# Substitutions in a minibinder against an ImmA/IrrE family metallo-endopeptidase

The target is an ImmA/IrrE family metallo-endopeptidase from Micrococcaceae.

Target sequence: MEKLLKAAEDAGIRVLYGSLDGRNGVYYDDLRLIILEQSLTPEMERFTLAHELGHAHHGHRESTPANEMKADEFAAKSLVHEDEYQRAESISESPRFIAQELGLPVRAIEAYWRLKDVLPMATRVGAG

Starting binder sequence: NVDPKLLEAGAVLVKIYVRDPSPEIRRRQAELGDLVKEAAKPGTAITNEDLKQALEDFIDLVQ

Here is the predicted structure of the unmutated complex.
């Protein structure tokens, strides 16, 4: 959390907490403001803040499905550390298990997998 | 008409938690609530610029 709050501050983005009536977070681009649901668990608070910073990073003004996927990818890139991921994966390849081990929601692991699909194909070619 | 996203932000901000709020913060939050309600009315004289400035001033106050 401290690193993410520092990132928000460095980007000129204010972070407040309130009741969002079923949403975890929201980013208002015109106000450069993130509001987080005040009742989030620490795990969801961290992921949600990283997700909203993803909207800010991309300049999103609309909550389209594509924009949500990009915000999740930004959060996964920020929060999933490859060494911890590999250690969890060595025990079980289940995304639910890996998410539990890393203290992240499953959608963070799914977003991380999308990022890896964009990575270089060198290991596949090397195996053949 | 006033931007629905600014109205939504206002509705959320009037409900935010402020720990141990000063009398000024309590008053300003209540005044913001009145402004947002007025801005939501058909035919309102409140502009997007007026509402945005009031929202930014409140955000700065509670940071």
């Amino acid at each position: 959390m401290e690193k993410l709050l520092k990132a928000a501050e460095d980007a000129g983005i204010r972070v407040l907490y309130g009741s969002l009536d079923g949403r975890n977070g929201v980013y208002y681009d015109d106000l450069r403001l993130i509001i987080l649901e005040q009742s989030l668990t620490p795990e969801m608070e961290r992921f949600t803040l990283a997700h909203e910073l993803g909207h800010a990073h991309h300049g999103h003004r609309e909550s389209t499905p594509a924009n949500e996927m990009k915000a999740d990818e930004f959060a996964a890139k920020s929060l999933v550390h490859e060494d911890e991921y590999q250690r969890a994966e060595s025990i079980s390849e289940s995304p639910r298990f890996i998410a539990q081990e890393l203290g992240l929601p499953v959608r963070a692991i799914e977003a991380y997998w999308r990022l890896k699909d964009v990575l270089p194909m060198a290991t596949r070619v090397g195996a053949g | 008409n006033v931007d629905p996203k600014l109205l939504e932000a206002g509705a959320v901000l009037v409900k935010i938690y402020v720990r141990d709020p000063s009398p000024e913060i309590r008053r300003r939050q209540a005044e913001l609530g009145d402004l947002v309600k007025e801005a939501a009315k058909p035919g309102t004289a409140i502009t997007n610029e007026d509402l945005k400035q009031a929202l930014e001033d409140f955000i700065d106050l509670v940071q």

All structures and binding effects described here are computed, not measured.

## Candidate 1: Glu8Asp, Leu13Val, Gln63Leu

Placed in the starting design, the initial running best, these substitutions are predicted to be strongly unfavorable to binding. In binder helix 1, Glu8 forms a salt bridge with target Arg23 and a hydrogen bond with target Tyr28, while Leu13 rests on target Leu33 and Ile35. The binder's terminal Gln63 lies against target Arg14. Valine may be too short to replace leucine, but the variant cannot be placed reliably on the target.

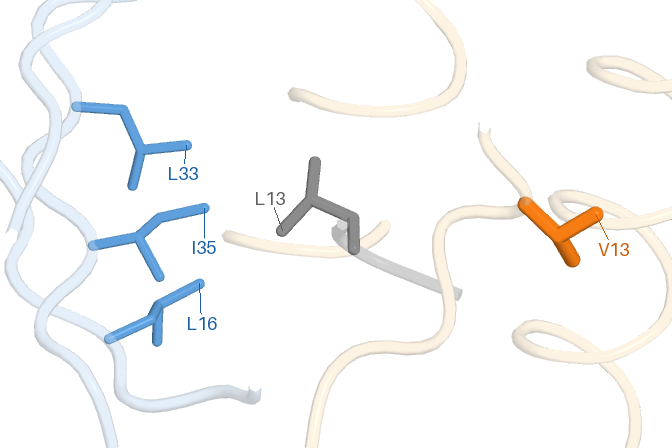
Leu13Val overlaid on the earlier pose, with the old side chain gray, the new one orange, and target Leu16, Leu33 and Ile35 blue. In every panel, a dashed line is a polar contact in that particular model; the discussion ignores those that don't recur across predictions.

## Candidate 2: Lys5Gln, Ala9Phe, Ile16Ala

Computed against the running best, this set is strongly negative for binding. Binder Lys5 and Ile16 only graze the target, whereas Ala9 sits against target Tyr28. A phenyl ring may not fit where that methyl group lies, although no dependable complex emerges to show it.

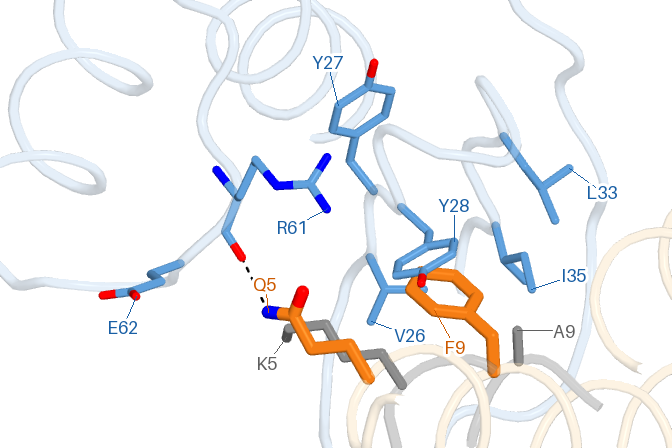
Ala9Phe and Lys5Gln near target Tyr28, Leu33, Arg61 and Glu62.

## Candidate 3: Leu6Ile, Leu13Tyr

When this pair is modeled, the complex is greatly destabilized. Binder Leu6 and Leu13 cover a hydrophobic patch formed by target Leu31, Leu33 and Ile35. The new contacts are uncertain, but isoleucine branches closer to the backbone and tyrosine adds a ring and a hydroxyl. Either could spoil the fit.

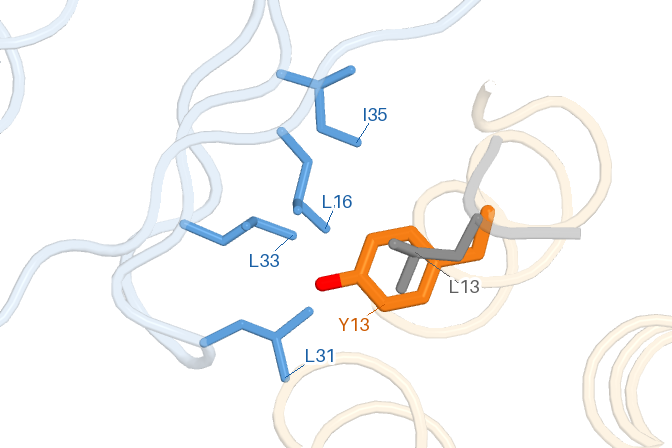
Leu13Tyr with target Leu16, Leu31, Leu33 and Ile35.

## Candidate 4: Ala9Leu, Ile16Asp

Versus the running best, this variant is predicted to be much the weaker binder. Leu9 keeps contact with target Tyr28 and reaches target Leu31 and Leu33, but binder Leu6 and Leu13 lose those same leucines, and Glu8 loses its hydrogen bond. Asp16 merely brushes target Ser19. The larger residue at position 9 may be gaining contacts at its neighbors' expense.

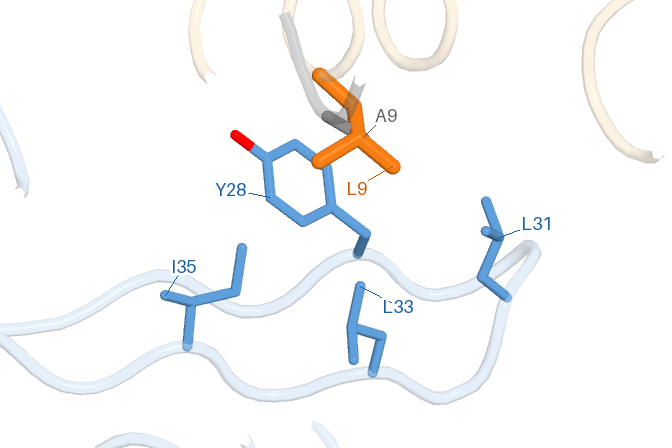
Ala9Leu with target Tyr28, Leu31, Leu33 and Ile35.

## Candidate 5: Ala9Tyr, Ile59Tyr

These two tyrosines produce far looser predicted binding. Ile59, in binder helix 3, nestles among target Arg14, Leu16, Leu31 and Leu33, and Ala9 meets target Tyr28. Crowding at either site is plausible, but the variant's position on the target is unresolved.

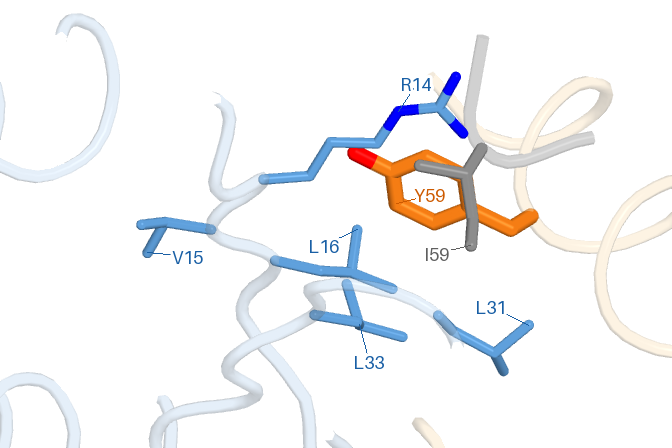
Ile59Tyr with target Arg14, Leu16, Leu31 and Leu33.

## Candidate 6: Lys5Glu, Tyr17His, Asp60Glu, Gln63Lys

After these substitutions, the binder is expected to lose affinity. Glu5 gains packing against target Tyr28 and hydrogen bonds to the backbone of target Asp29 and Asp30, but brings its negative charge close to that of Asp30. Binder His17 loses the backbone hydrogen bond to target Tyr17, Lys63 loses the packing against target Arg14, and Glu8 loses its hydrogen bond to target Tyr28. Glu60 preserves the salt bridge to target Arg14. The losses and repulsion seem to outweigh the gains.

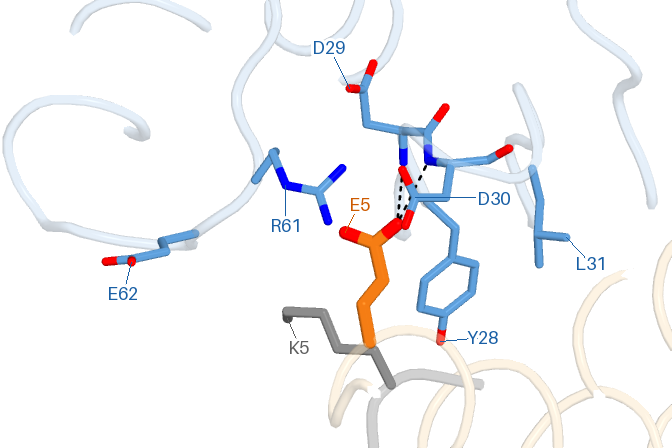
Lys5Glu with target Tyr28, Asp29, Asp30 and Arg61.

## Candidate 7: Val12Arg, Leu13Tyr, Gln63Glu

In the model, this combination seems highly unfavorable to binding. Binder Val12 touches target Leu20 and Ile35, next to the surface that Leu13 covers. No trustworthy arrangement is found, perhaps because charged arginine and bulky tyrosine are poor partners for this aliphatic patch.

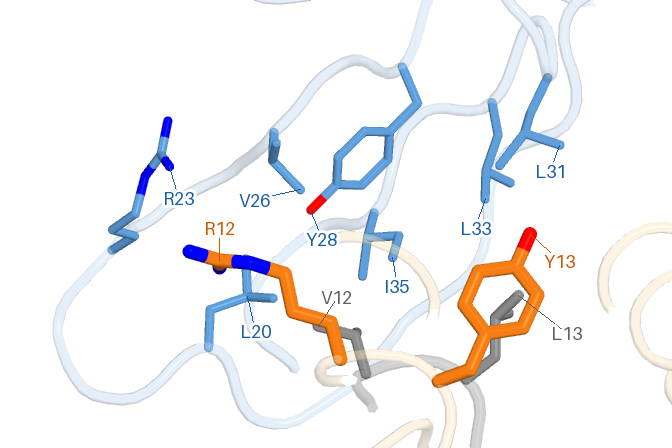
Val12Arg and Leu13Tyr with target Leu20, Arg23, Leu33 and Ile35.

## Candidate 8: Ala9Asn, Leu55Thr

The computed outcome for this pair is sharply negative for binding. Binder Ala9 and Leu55 present nonpolar surfaces to target Tyr28 and Leu31, respectively. Their replacements carry polar groups that are costly to bury without hydrogen-bond partners. That is a possible cause, though the new contacts cannot be established.

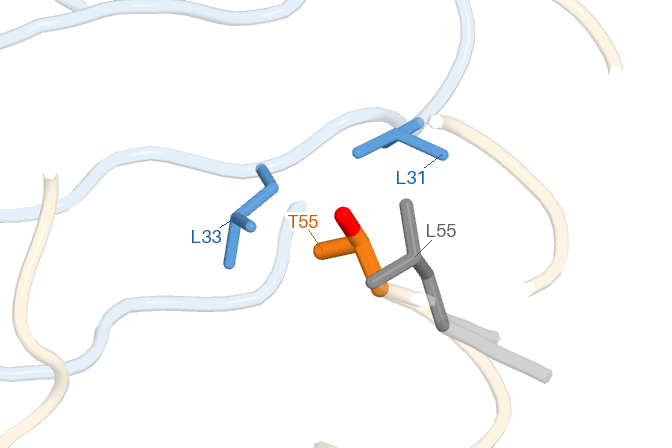
Leu55Thr with target Leu31 and Leu33.

## Candidate 9: Leu6Thr, Lys15Phe, Asp60Phe

When these substitutions are modeled, the complex is severely destabilized and its geometry becomes uncertain. Binder Lys15 has no consistent target partner to lose. The likelier costs are less hydrophobic surface at position 6, facing target Leu31, and removal of the Asp60 carboxylate that pairs with target Arg14.

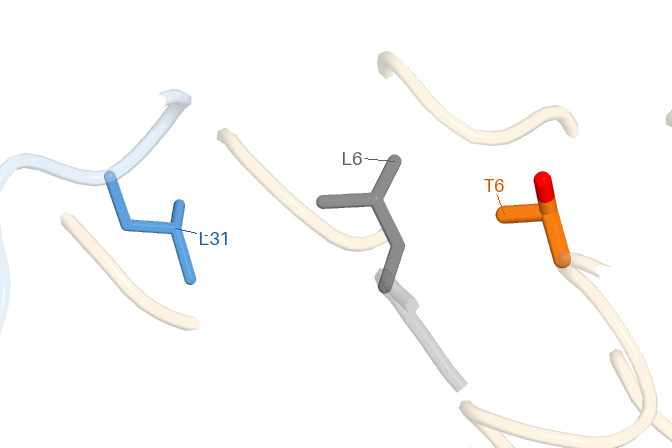
Leu6Thr overlaid on the earlier pose beside target Leu31.

## Candidate 10: Leu6Phe, Glu8Pro, Ala9Ile, Leu13Phe

This variant is predicted to be a far weaker binder than the running best, and it has no credible placement. Three side chains grow along the face of helix 1 that meets target Tyr28, Leu31, Leu33 and Ile35. Proline also removes the charge paired with target Arg23 and may distort the helix. These effects cannot be separated.

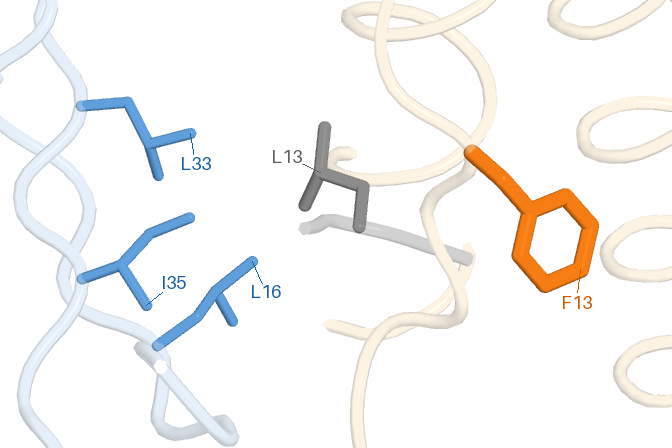
Leu13Phe overlaid on the earlier pose with target Leu16, Leu33 and Ile35.

## Candidate 11: Leu6Ile, Tyr17Arg, Lys52Arg, Leu55Tyr

Together these substitutions produce looser computed binding. Arg17 retains the hydrogen bond to target Tyr17, which involves only backbone atoms. Tyr55 still meets target Leu31, and Arg52 remains peripheral. However, Ile6 loses target Leu31, and binder Leu13 loses target Leu33 and Ile35. New contacts from binder Lys5, Lys15 and Ile16 apparently do not compensate.

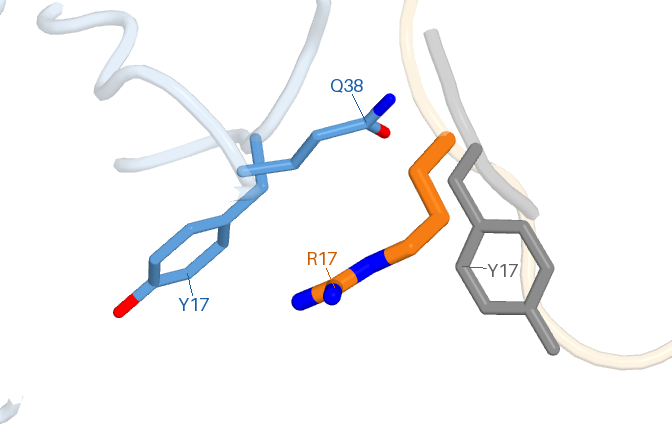
Binder Tyr17Arg with target Tyr17 and Gln38.

## Candidate 12: Lys5Met, Ala9Gly, Ile16Trp

After these changes, a large loss in affinity is predicted, with no well-defined complex. Glycine removes the methyl group facing target Tyr28 and tends to weaken helices, so smaller may not be better at position 9. The bulky Trp16, replacing a residue that skims target Leu16, Tyr17 and Gly18, could equally contribute.

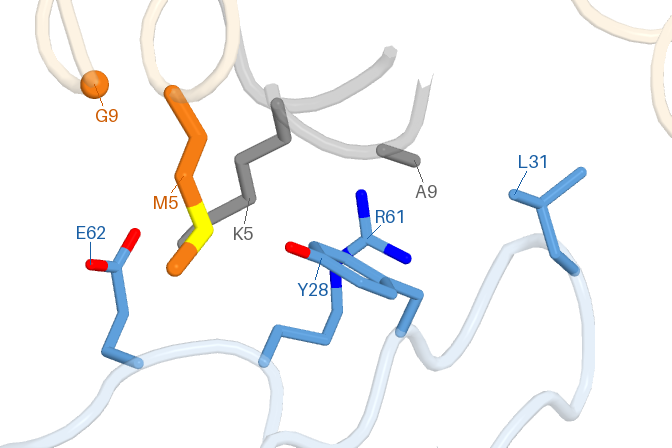
Lys5Met and Ala9Gly overlaid on the earlier pose with target Tyr28, Leu31, Arg61 and Glu62.

## Candidate 13: Ala9Ile, Gln63Glu

Placed in the running best, this pair appears very unfavorable to predicted binding. Ile9 touches target Tyr28 and Leu31, and Glu63 adds a salt bridge to target Arg14. Further contacts form elsewhere, yet binder Leu6 and Leu13 lose target Leu31 and Leu33, just as with Ala9Leu. The repetition suggests that bulk at position 9 changes how helix 1 is seated.

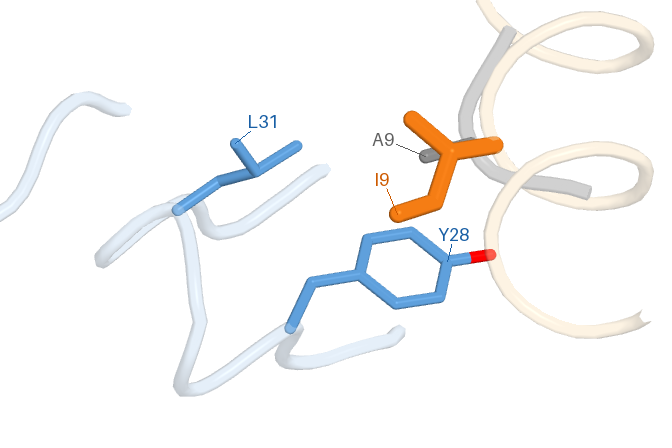
Ala9Ile with target Tyr28 and Leu31.

## Candidate 14: Glu8Asp, Leu35Ile

Computed against the running best, this pair is positive for binding. Asp8, one methylene shorter, keeps the salt bridge to target Arg23 and both the hydrogen bond and packing with target Tyr28. Binder position 35, in helix 2, makes no lasting target contact before or after, while binder Glu56 now reaches target Leu31.

A shorter acid may give up less flexibility on binding, but neither substitution is tested alone. The result does suggest that Leu13Val or Gln63Leu caused the loss in candidate 1. Glu8Asp and Leu35Ile are carried forward.

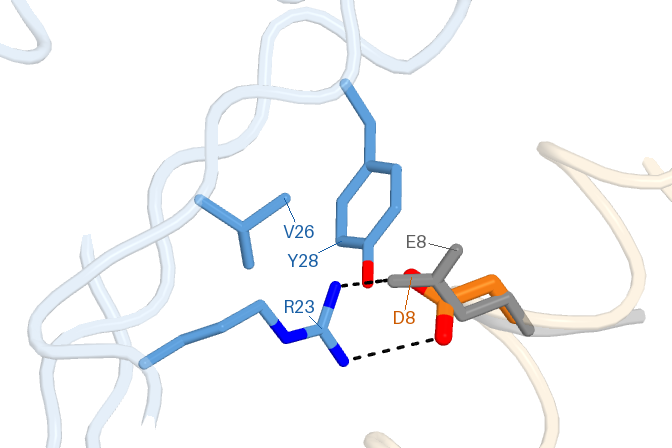
Glu8Asp with target Arg23, Val26 and Tyr28.

## Candidate 15: Lys5Arg, Leu13Arg, Tyr17Phe

When this set is modeled in the new running best, the complex is greatly destabilized, and no reliable contacts can be assigned. Lys5Arg preserves a charge and Tyr17Phe preserves a ring. The main suspect is therefore Leu13Arg, which puts a charge opposite target Leu33 and Ile35.

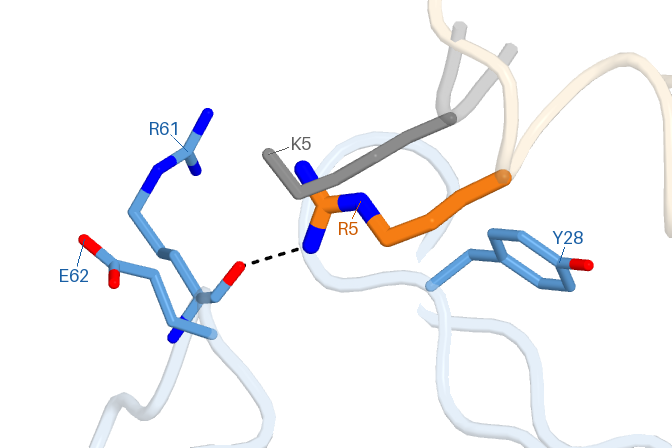
Lys5Arg with target Tyr28, Arg61 and Glu62.

## Candidate 16: Lys52Arg, Glu56Leu, Gln63Ser

Versus the running best, this variant is predicted to be the stronger binder. Leu56 lies against target Leu31 as glutamate did, but offers a nonpolar partner, a plausible source of the gain. Arg52 keeps the hydrogen bond that Lys52 makes to the backbone of target Asp30 in the running best. Ser63 gives up most contact with target Arg14, while binder Lys5 gains a hydrogen bond to the backbone of target Arg61. All three substitutions are carried forward.

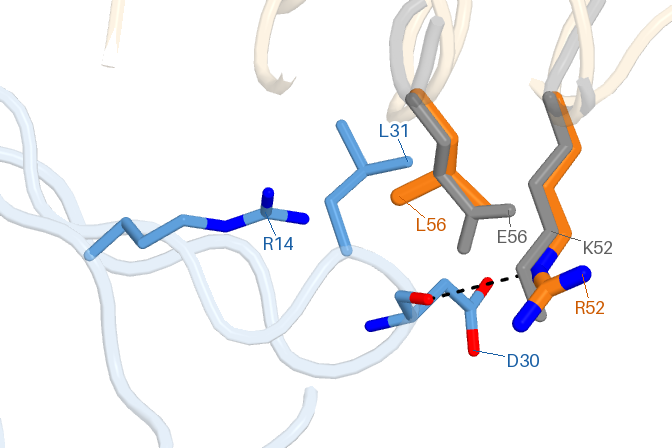
Glu56Leu and Lys52Arg with target Arg14, Asp30 and Leu31.

## Candidate 17: Ala11Val, Gln29Ile, Arg52Lys, Ser63Gln

These substitutions produce tighter predicted binding than the running best. The restored Gln63 again lies against target Arg14, while Lys52 loses the hydrogen bond to target Asp30. Neither Val11 nor Ile29 consistently touches the target, so any effect of theirs is probably indirect.

Elsewhere, binder Asp3 gains a salt bridge to target Arg61, Ile16 meets target Gly18, and Lys5 trades its hydrogen bond for packing against target Tyr28. Binder Val12 and Leu13 lose target Ile35 and Leu33, respectively. These mixed changes single out no cause. All four substitutions are carried forward.

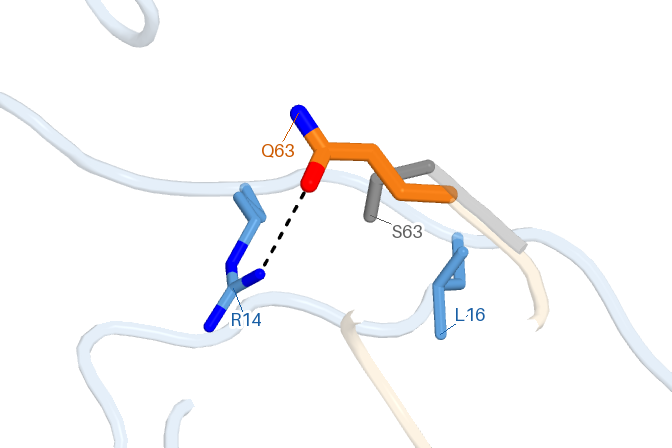
Ser63Gln with target Arg14 and Leu16.

## Candidate 18: Lys5Tyr, Leu6Gly, Asp8Ser, Ala9Gln

After these substitutions, the binder is expected to show a large loss in affinity. Gly6 has no side chain to offer target Leu31, Ser8 cannot form a salt bridge with target Arg23, and positions 5, 8 and 9 all change around target Tyr28. The resulting complex is too uncertain to show which change matters most.

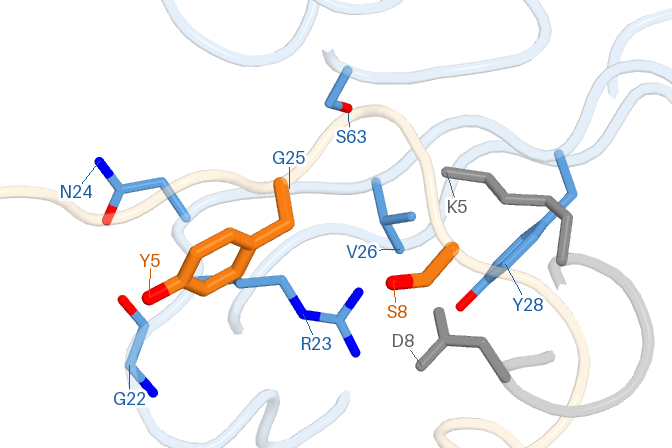
Lys5Tyr and Asp8Ser overlaid on the earlier pose with target Arg23, Val26 and Tyr28.

## The final design

Candidate 17 is the overall best, with a confidently modeled interface and far better predicted binding than the start. It carries Glu8Asp, Ala11Val, Gln29Ile, Leu35Ile and Glu56Leu. Positions 52 and 63 have returned to their original residues.

Final binder sequence: NVDPKLLDAGVVLVKIYVRDPSPEIRRRIAELGDIVKEAAKPGTAITNEDLKQALLDFIDLVQ

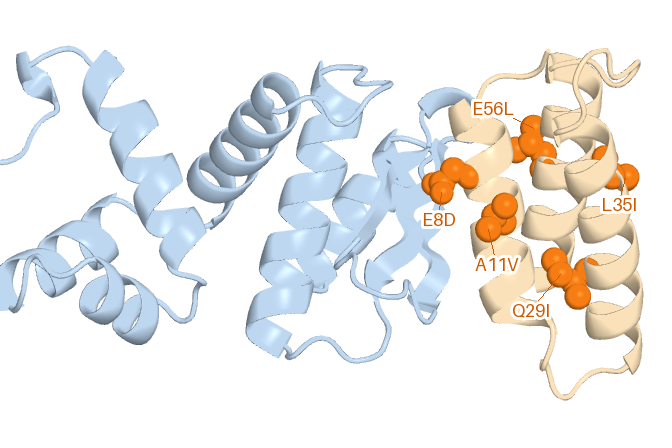
The final complex, with the target pale blue, the binder pale orange, and side chains that differ from the start as orange spheres.

## What this target wants from a binder

The predictions favor aliphatic side chains on helices 1 and 3 against the target's hydrophobic surface. Binder Leu6, Leu55, Leu56 and Ile59 surround target Leu31, and Ile59 also reaches target Arg14 and Leu33. Binder Val62 covers target Leu16, and Ile16 meets target Gly18 and Ile35. Against target Tyr28, the favored arrangement is a small Ala9 alongside Lys5 and Asp8.

Around this core, the predictions favor complementary charges. Binder Asp3, Asp8 and Asp60 pair with target Arg61, Arg23 and Arg14, respectively, and binder Lys15 pairs with target Asp21. Gln63 adds packing against target Arg14.

The models argue against replacing binder Leu6, Ala9 or Leu13, since every candidate that does so fares worse, even though Leu13 is not a main contact in the final complex. They also disfavor aromatic bulk or polar groups in the aliphatic patch, and possibly another acid near target Asp30. Because every candidate combines substitutions, these preferences for single positions remain inferences.